# Designing an antibody Fv against a DNA-binding protein from Anaerolineae

Target sequence: MPMHKNEDLHDCLTAVLTAQEAATLWGLSRNAVSDACRRGALRGRKSEKTWLVTVLDMLVYQRGRYWPDSIPDEIRPALDQAIAFMKDAE

Starting Fv, numbered sequentially along each chain: VH: EVQLVQSGAEVKKPGESLKISCKASGYISKNLIIGWVRQMPGKGLEWMGIIQPGKGSTRYSPSFQGQVTISADKSISTAYLQWSSLKASDTAMYYCARNNQDVNALDYWGQGTLVTVSS VL: DIQMTQSPSSLSASVGDRVTITCQASQDVNDYLNWYQQKPGKAPKLLIYDASRLHTGVPSRFSGSGSGTDFTLTISSLQPEDIATYYCQQVDGFSPPTFGQGTKVEIK

Computed backbone of the complex, before any changes:
Amino acid sequence: MPMHKNEDLHDCLTAVLTAQEAATLWGLSRNAVSDACRRGALRGRKSEKTWLVTVLDMLVYQRGRYWPDSIPDEIRPALDQAIAFMKDAE
Amino acid sequence: EVQLVQSGAEVKKPGESLKISCKASGYISKNLIIGWVRQMPGKGLEWMGIIQPGKGSTRYSPSFQGQVTISADKSISTAYLQWSSLKASDTAMYYCARNNQDVNALDYWGQGTLVTVSS
Amino acid sequence: DIQMTQSPSSLSASVGDRVTITCQASQDVNDYLNWYQQKPGKAPKLLIYDASRLHTGVPSRFSGSGSGTDFTLTISSLQPEDIATYYCQQVDGFSPPTFGQGTKVEIK
């Protein structure tokens, strides 16, 4: 399936997750994600009964943790490819 | 409930190798993260590094990079700390602890392994 | 590396006293700071995470405050079982986690 370089990066980073989906991907509890949003540590938007965050919001939030695998396996290939494209562009 | 049980105390001579263990039991998440902490006699705590046994990935404090090896056997939920050639300055208590990813803190600790290295 | 400096190195207080221990980071660590208690001959125990959040099962006489570079652990009414060495730990994530040198608390 053909994909455009910039769209792959945008699709990866702008993907919207519920608190539960983000928790599942990052190996956290849903309450940990929701509480982080509630206290302002994790950027999010509350929709009805759930918090919504982007992949980018989670990556920014998790970057302050010294940990070898804070990047979910499910997004790592797309993220690594996007980073490689950015480095090649300059 | 997670319990961390470490291998017993060791008395060694300089130049000898050593591998100590930390076995996790109880409710073990596939995202288990084990850290190692050194405490020299009468001194404070020093963060050595961490491993996620499920992925085999490790991170070391710069002070310990190349000085020790952190490894794991995920089939038995066990992390290891290893020296290829012990020095007298390696004499210390070594703790393993679980890093709770929700709060990024060491919330369950092993009992410690005393390593004594003397001529 | 981020250096963590605790004050005082040791203190002696009476049962019921309010005890304050400080921790200063060499760089801004936001609120990514933990406090641990280590009783003599025992492994450390987590007391506080995210600078001010009390870990499950920790008595309410313990509290934490601060952000950025200056942090405080307070014991509102010192008890005999609080004899221990207390350690702060930064977990900023841009550098390896580091502990303060510890504060020894004794009963007069």

All structures and binding outcomes here are computed, and none has been tested by experiment.

## 1. Heavy-chain Q52S+R59M

In CDR-H2, Gln52 rests on target Trp67, and Arg59 on target Tyr66 and Pro68. What do serine and methionine do here?

Prediction: Binding is about unchanged, and the starting design remains the incumbent, the base for further mutations. Ser52 loses Trp67 and Met59 keeps only Tyr66, but heavy-chain Lys55 gains packing against target Asp73, perhaps compensating.

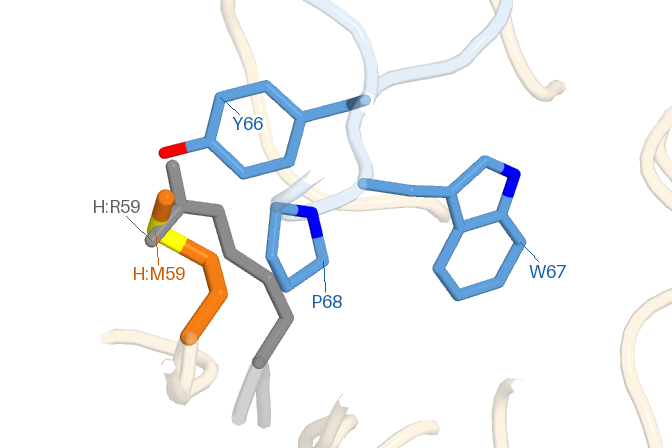
Heavy-chain R59M, old side chain gray and new orange, with target Tyr66, Trp67 and Pro68 in blue. In every panel, a dashed line is a polar contact in that particular model; some don't hold up in repeat predictions, and the text doesn't count them.

## 2. Heavy-chain I33Q + light-chain F94Y

Ile33 (CDR-H1) contacts target Trp67, and Phe94 (CDR-L3) target Arg63. How do more polar replacements fare?

Prediction: Predicted binding is stronger, making this the incumbent. The pose shifts: Gln33 hydrogen-bonds to the target's Pro68 backbone, heavy-chain Arg59 to its Arg65 backbone, and Tyr94 meets its Gly64. Satisfying this loop's exposed backbone probably helps.

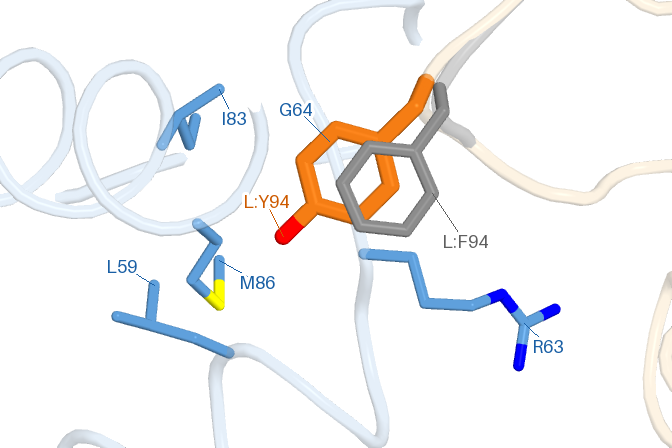
Light-chain F94Y near target Arg63 and Gly64, with the old binder laid onto the new pose.

## 3. Light-chain V91T+P97E

In CDR-L3, Val91 has no steady partner, while Pro97 lies against target Tyr66. What follows from adding a hydroxyl and a charge?

Prediction: The design is inferior by the score and is dropped. No reliable pose emerges; the loop may need proline's rigidity.

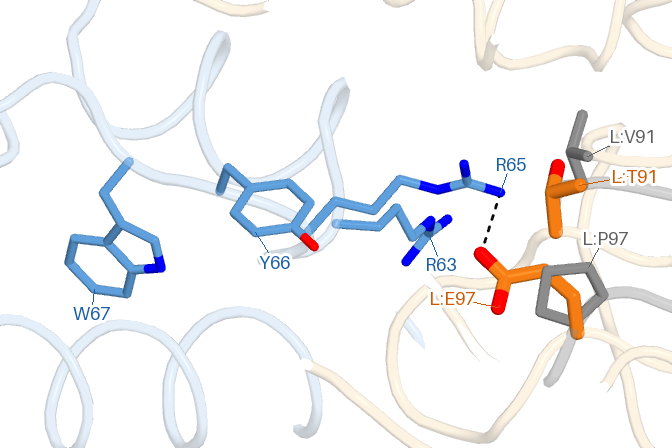
Light-chain V91T+P97E near target Tyr66 and Trp67.

## 4. Heavy-chain D102N+N104L

In CDR-H3, Asp102 hydrogen-bonds to target Ser29's backbone and side chain and touches target Ala32. Asn104 grazes target Arg63. Can asparagine and leucine stand in?

Prediction: Predicted binding is far weaker, and the incumbent stays. The pose is uncertain, but an amide may accept Ser29's hydrogen bonds less well than a carboxylate.

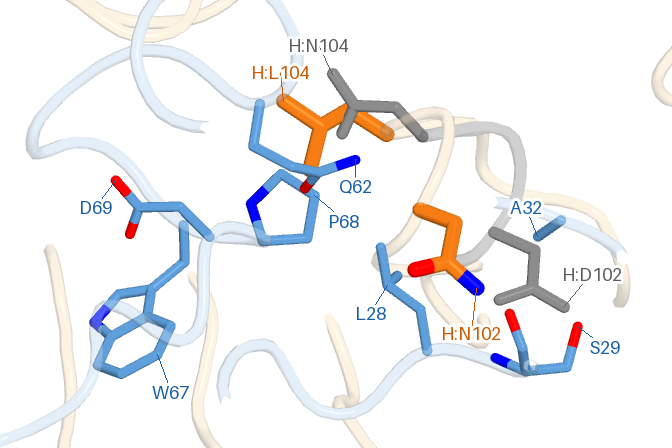
Heavy-chain D102N+N104L, laid onto the earlier pose, near target Ser29, Ala32 and Trp67.

## 5. Heavy-chain Q101S + light-chain Y32E

Gln101 (CDR-H3) skims target Trp26 to Leu28 and Ser70, and Tyr32 (CDR-L1) skims target Tyr61. What happens with serine and glutamate?

Prediction: The pair is predicted to be damaging and is discarded. With no dependable pose, the contacts leave this unexplained.

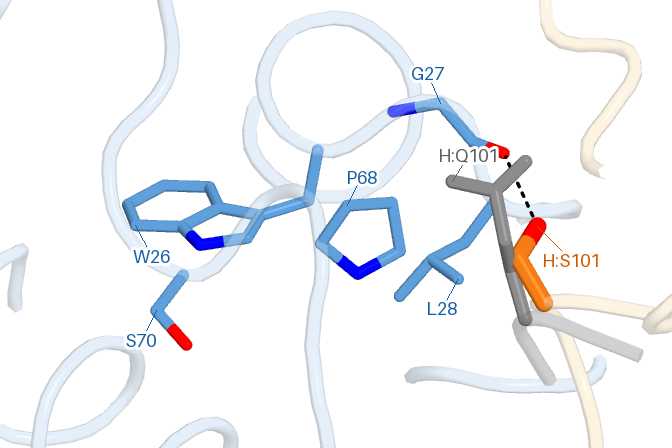
Heavy-chain Q101S near target Trp26, Gly27 and Leu28.

## 6. Heavy-chain D102R + light-chain D50N

Asp102 holds target Ser29, and Asp50 (CDR-L2) forms a salt bridge with target Arg39. What if both acids go?

Prediction: The design is far inferior by the score and is rejected. Its pose is unresolved. Arginine cannot replace aspartate as a hydrogen-bond acceptor, a likely cost.

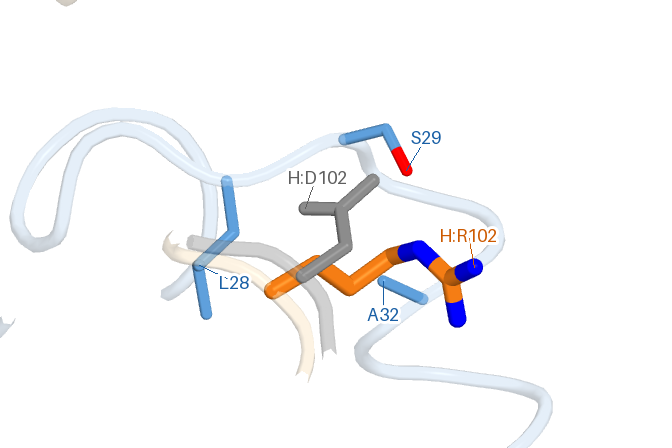
Heavy-chain D102R, laid onto the earlier pose, near target Ser29 and Ala32.

## 7. Light-chain D50E+P97F

Asp50 pairs with target Arg39, and Pro97 touches target Tyr66. How do larger side chains fare?

Prediction: Predicted binding is weaker, so the incumbent stands. No pose is reliable. Since glutamate keeps the charge, suspicion falls on losing proline, though neither mutation is isolated.

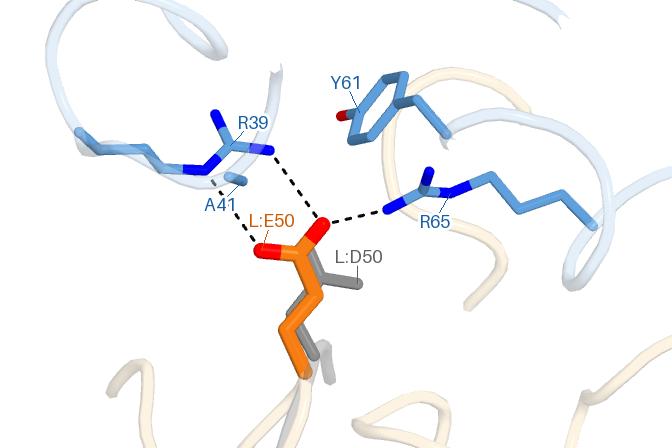
Light-chain D50E near target Arg39.

## 8. Heavy-chain D102Y + light-chain Y94M

Asp102 bonds to target Ser29, and Tyr94 covers target Gly64. What do tyrosine and methionine bring?

Prediction: They are predicted to be severely damaging and are dropped. The pose is uncertain. All three designs lacking Asp102 fall steeply, implicating its Ser29 bonds, although each carries a second mutation.

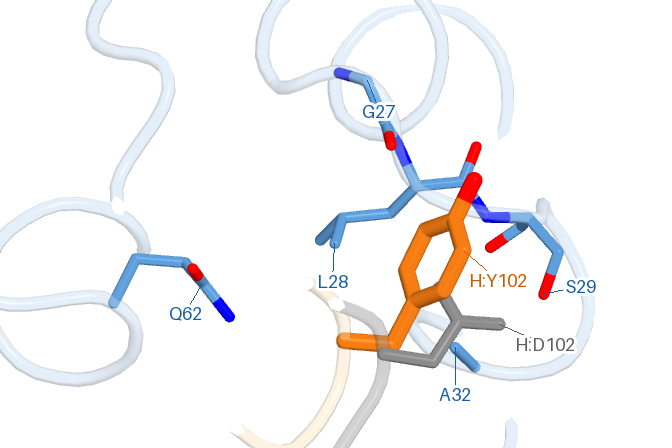
Heavy-chain D102Y, laid onto the earlier pose, near target Ser29 and Ala32.

## 9. Heavy-chain N31F+Q101R

Asn31 (CDR-H1) and Gln101 both brush the target around Gly27. What is the effect of more bulk?

Prediction: The design is superior by the score and becomes the incumbent. Phe31 lies against target Trp26 and Gly27, and Arg101 hydrogen-bonds to the Trp26 backbone. Reaching this helix end apparently outweighs heavy-chain Gln33's lost packing with target Pro68.

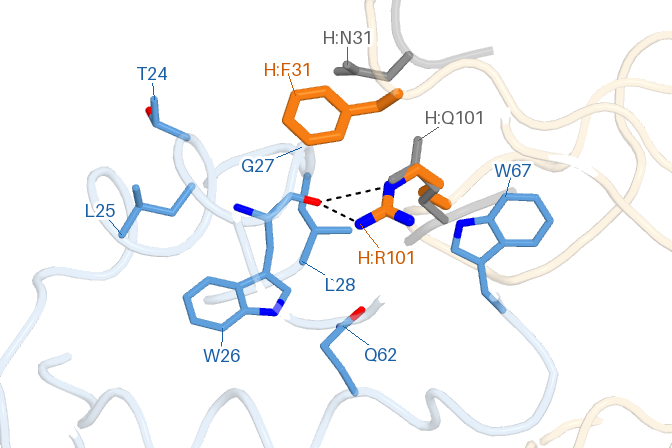
Heavy-chain N31F+Q101R near target Trp26 and Gly27.

## 10. Heavy-chain R101K + light-chain D50K

Arg101 bonds to target Trp26's backbone, while Asp50 now only grazes target Arg39. Does lysine suit these sites?

Prediction: Predicted binding is weaker, and the incumbent holds. Lys101 trades its hydrogen bond for contact with target Leu28, and Lys50 puts positive charge beside Arg39. Either could hurt.

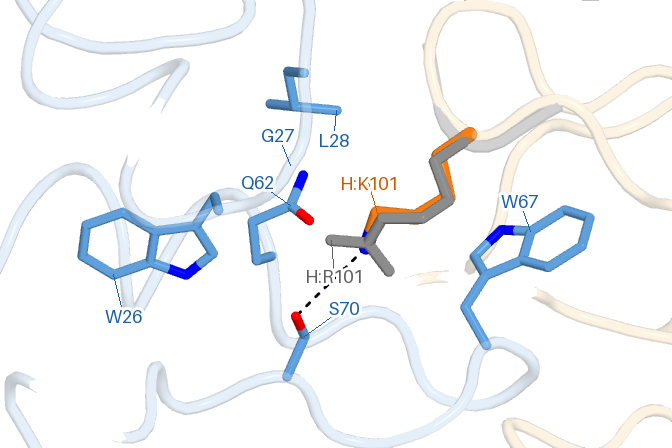
Heavy-chain R101K near target Trp26 and Leu28.

## 11. Heavy-chain N99Y + light-chain D50F

Asn99 (CDR-H3) has no steady contact, and Asp50 skims target Arg39. What do two aromatic rings do?

Prediction: They are predicted to be advantageous and are kept. Tyr99 meets target Trp67 and Phe50 lies against Arg39, plausibly through aromatic and cation–π interactions. Heavy-chain Arg101 and light-chain Tyr94 gain hydrogen bonds to target Gln62 and Arg63, respectively.

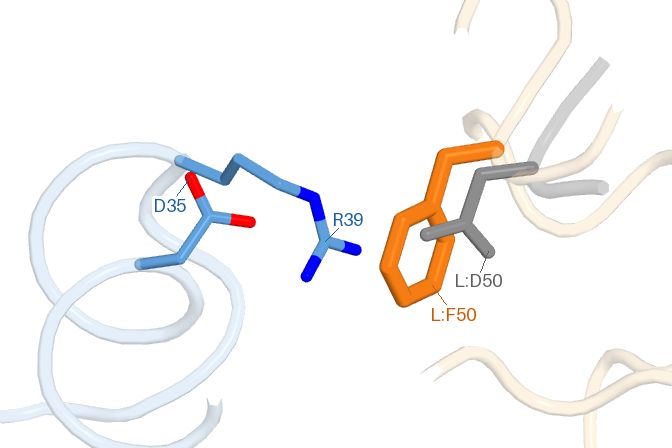
Light-chain D50F near target Asp35 and Arg39.

## 12. Heavy-chain I51E + light-chain Y94W

Ile51 (CDR-H2) brushes target Pro68, and Tyr94 hydrogen-bonds to target Arg63. How do glutamate and tryptophan compare?

Prediction: The design is inferior by the score and is set aside. Trp94 touches target Arg63 and Gly64 without the hydrogen bond, Glu51 finds no partner, and heavy-chain Phe31 and Arg101 lose contacts. Charge at position 51 may disturb neighbouring loops.

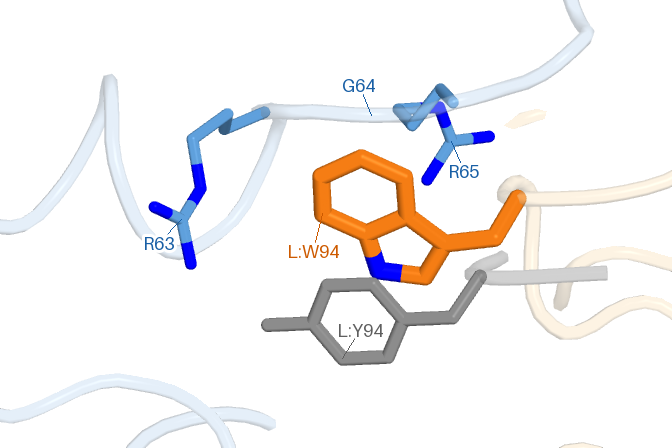
Light-chain Y94W near target Arg63 and Gly64.

## 13. Light-chain F50R+P96V

Phe50 rests on target Arg39, and Pro96 (CDR-L3) on target Tyr66. What changes with arginine and valine?

Prediction: Predicted binding is far weaker, so neither is kept. Val96 still touches Tyr66, but Arg50 faces Arg39, suggesting repulsion. Heavy-chain Asp102 also loses its bond to target Ser29's side chain.

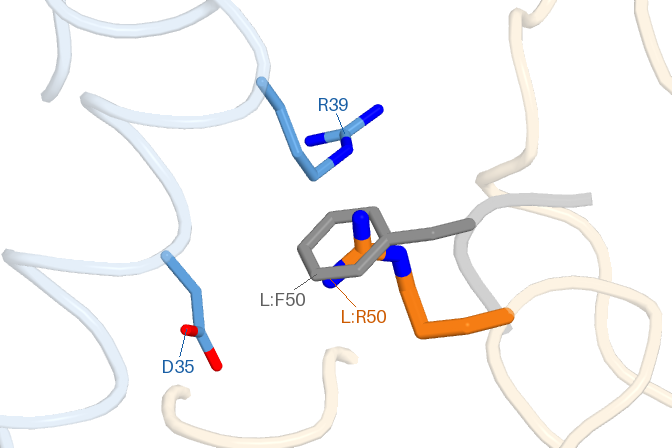
Light-chain F50R near target Asp35 and Arg39.

## 14. Light-chain R53L+S95L

Arg53 (CDR-L2) forms a salt bridge with target Asp35 but sits near target Arg39. Ser95 (CDR-L3) grazes target Tyr66. How do leucines fare?

Prediction: They are predicted to be damaging, leaving the incumbent in place. Leu53 loses contact, Leu95 adds little, and several contacts elsewhere disappear. The bridge may be worth the nearby repulsion.

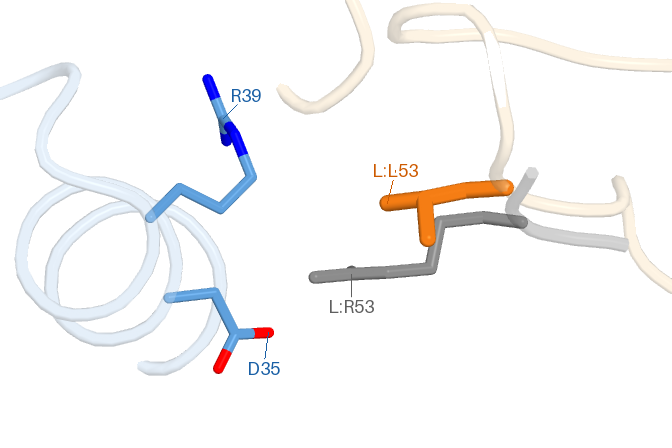
Light-chain R53L near target Asp35 and Arg39.

## 15. Heavy-chain R59S + light-chain D31E

Arg59 runs along target Arg65 to Pro68, hydrogen-bonding to backbone, and Asp31 (CDR-L1) forms a salt bridge with target Arg39. What if one shrinks and the other grows?

Prediction: The pair is predicted to be tolerated, and the incumbent stays. Ser59 bonds to the backbone of target Tyr66 and Trp67, and Glu31 retains the bridge, so both roles seem preserved.

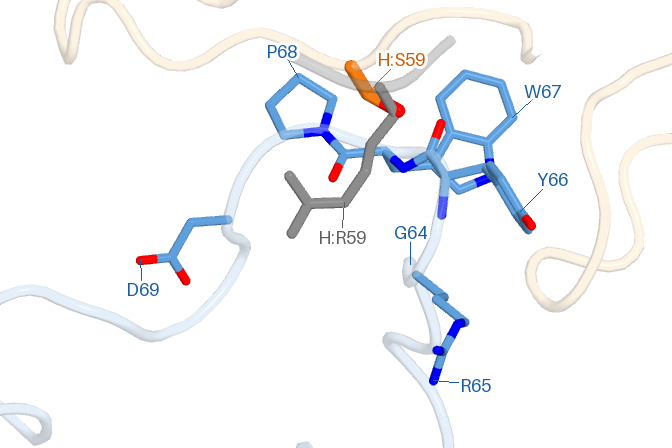
Heavy-chain R59S near target Tyr66 and Trp67.

## 16. Heavy-chain Q52N + light-chain D31L

Gln52 now touches target Pro68, and Asp31 pairs with target Arg39. What do a shorter amide and a leucine yield?

Prediction: The design is far inferior by the score and is discarded. Asn52 gains a hydrogen bond to target Asp69, but Leu31 has no partner. The lost salt bridge is the likelier cause.

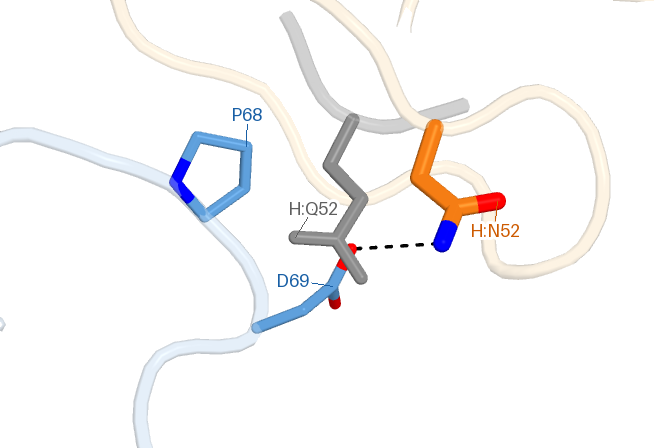
Heavy-chain Q52N near target Pro68 and Asp69.

## 17. Heavy-chain K55N + light-chain G93V

Lys55 (CDR-H2) bonds to the target's Ile71 backbone and pairs with its Asp73, close to its Arg76. Gly93 (CDR-L3) skims target Arg63 and Arg65 to Trp67. What do asparagine and valine do?

Prediction: Predicted binding is stronger, giving a new incumbent. Asn55 and heavy-chain Ser57 bond to target Asp69's backbone. Val93 replaces light-chain Tyr94 against Arg63, and its backbone bonds to target Gly64 and Trp67. A closer fit to this loop may explain the gain.

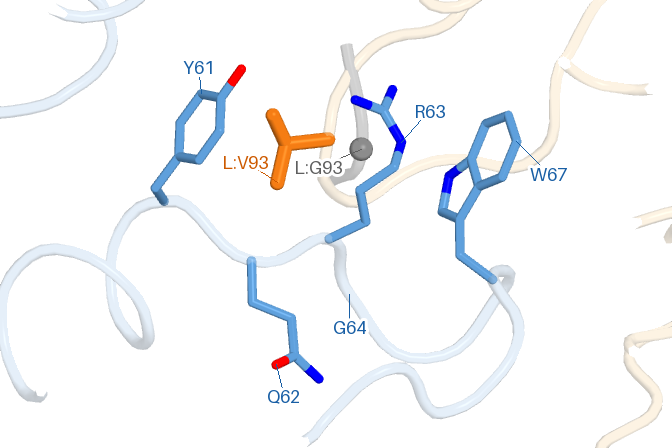
Light-chain G93V near target Arg63, Gly64 and Trp67.

## 18. Heavy-chain F31S + light-chain Y32R

Phe31 covers target Trp26 and Gly27, while Tyr32 brushes target Arg39, Ala41, Tyr61 and Arg63. What if both rings go?

Prediction: Predicted binding is weaker, and the incumbent remains. Ser31 only grazes Gly27 and Arg32 only Ala41, so lost aromatic packing probably contributes.

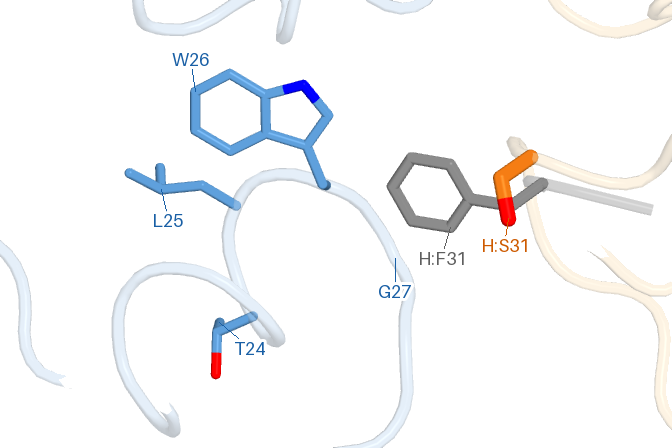
Heavy-chain F31S near target Trp26 and Gly27.

## What this target wants

Design 17 is the best, with predicted binding far stronger than at the start. It carries heavy-chain N31F+I33Q+K55N+N99Y+Q101R and light-chain D50F+G93V+F94Y.

Final sequence: VH: EVQLVQSGAEVKKPGESLKISCKASGYISKFLQIGWVRQMPGKGLEWMGIIQPGNGSTRYSPSFQGQVTISADKSISTAYLQWSSLKASDTAMYYCARYNRDVNALDYWGQGTLVTVSS VL: DIQMTQSPSSLSASVGDRVTITCQASQDVNDYLNWYQQKPGKAPKLLIYFASRLHTGVPSRFSGSGSGTDFTLTISSLQPEDIATYYCQQVDVYSPPTFGQGTKVEIK

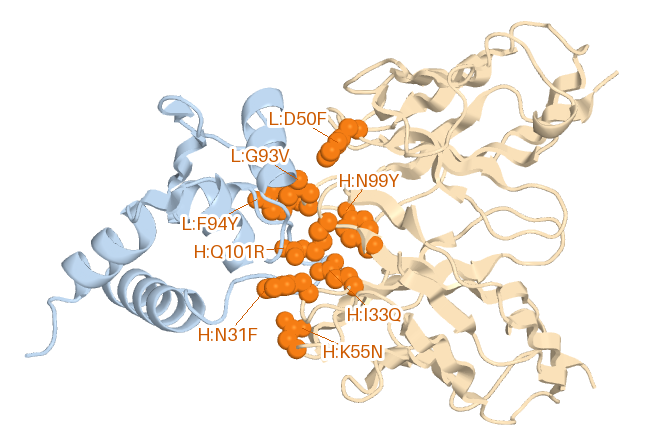
The final complex, target pale blue and binder pale orange, with mutated side chains as orange spheres.

Mutations come in pairs, so individual roles are inferred. Around target Trp26 to Ser29, the predictions favor heavy-chain Phe31 for aromatic packing, Arg101 for donating hydrogen bonds to backbone, and especially Asp102 for accepting them.

Along the target loop from Arg63 to Ser70, they favor packing by heavy-chain Tyr99 and light-chain Val93, Tyr94, Pro96 and Pro97, with hydrogen-bonding side chains at heavy-chain 33, 55 and 57. Heavy-chain 59 tolerates variety.

At the helix bearing target Asp35 and Arg39, they favor an acid at light-chain 31, an aromatic ring at 50 and arginine at 53. They disfavor positive charge at light-chain 50, losing the acid at light-chain 31, and replacing heavy-chain Asp102 or light-chain Pro97.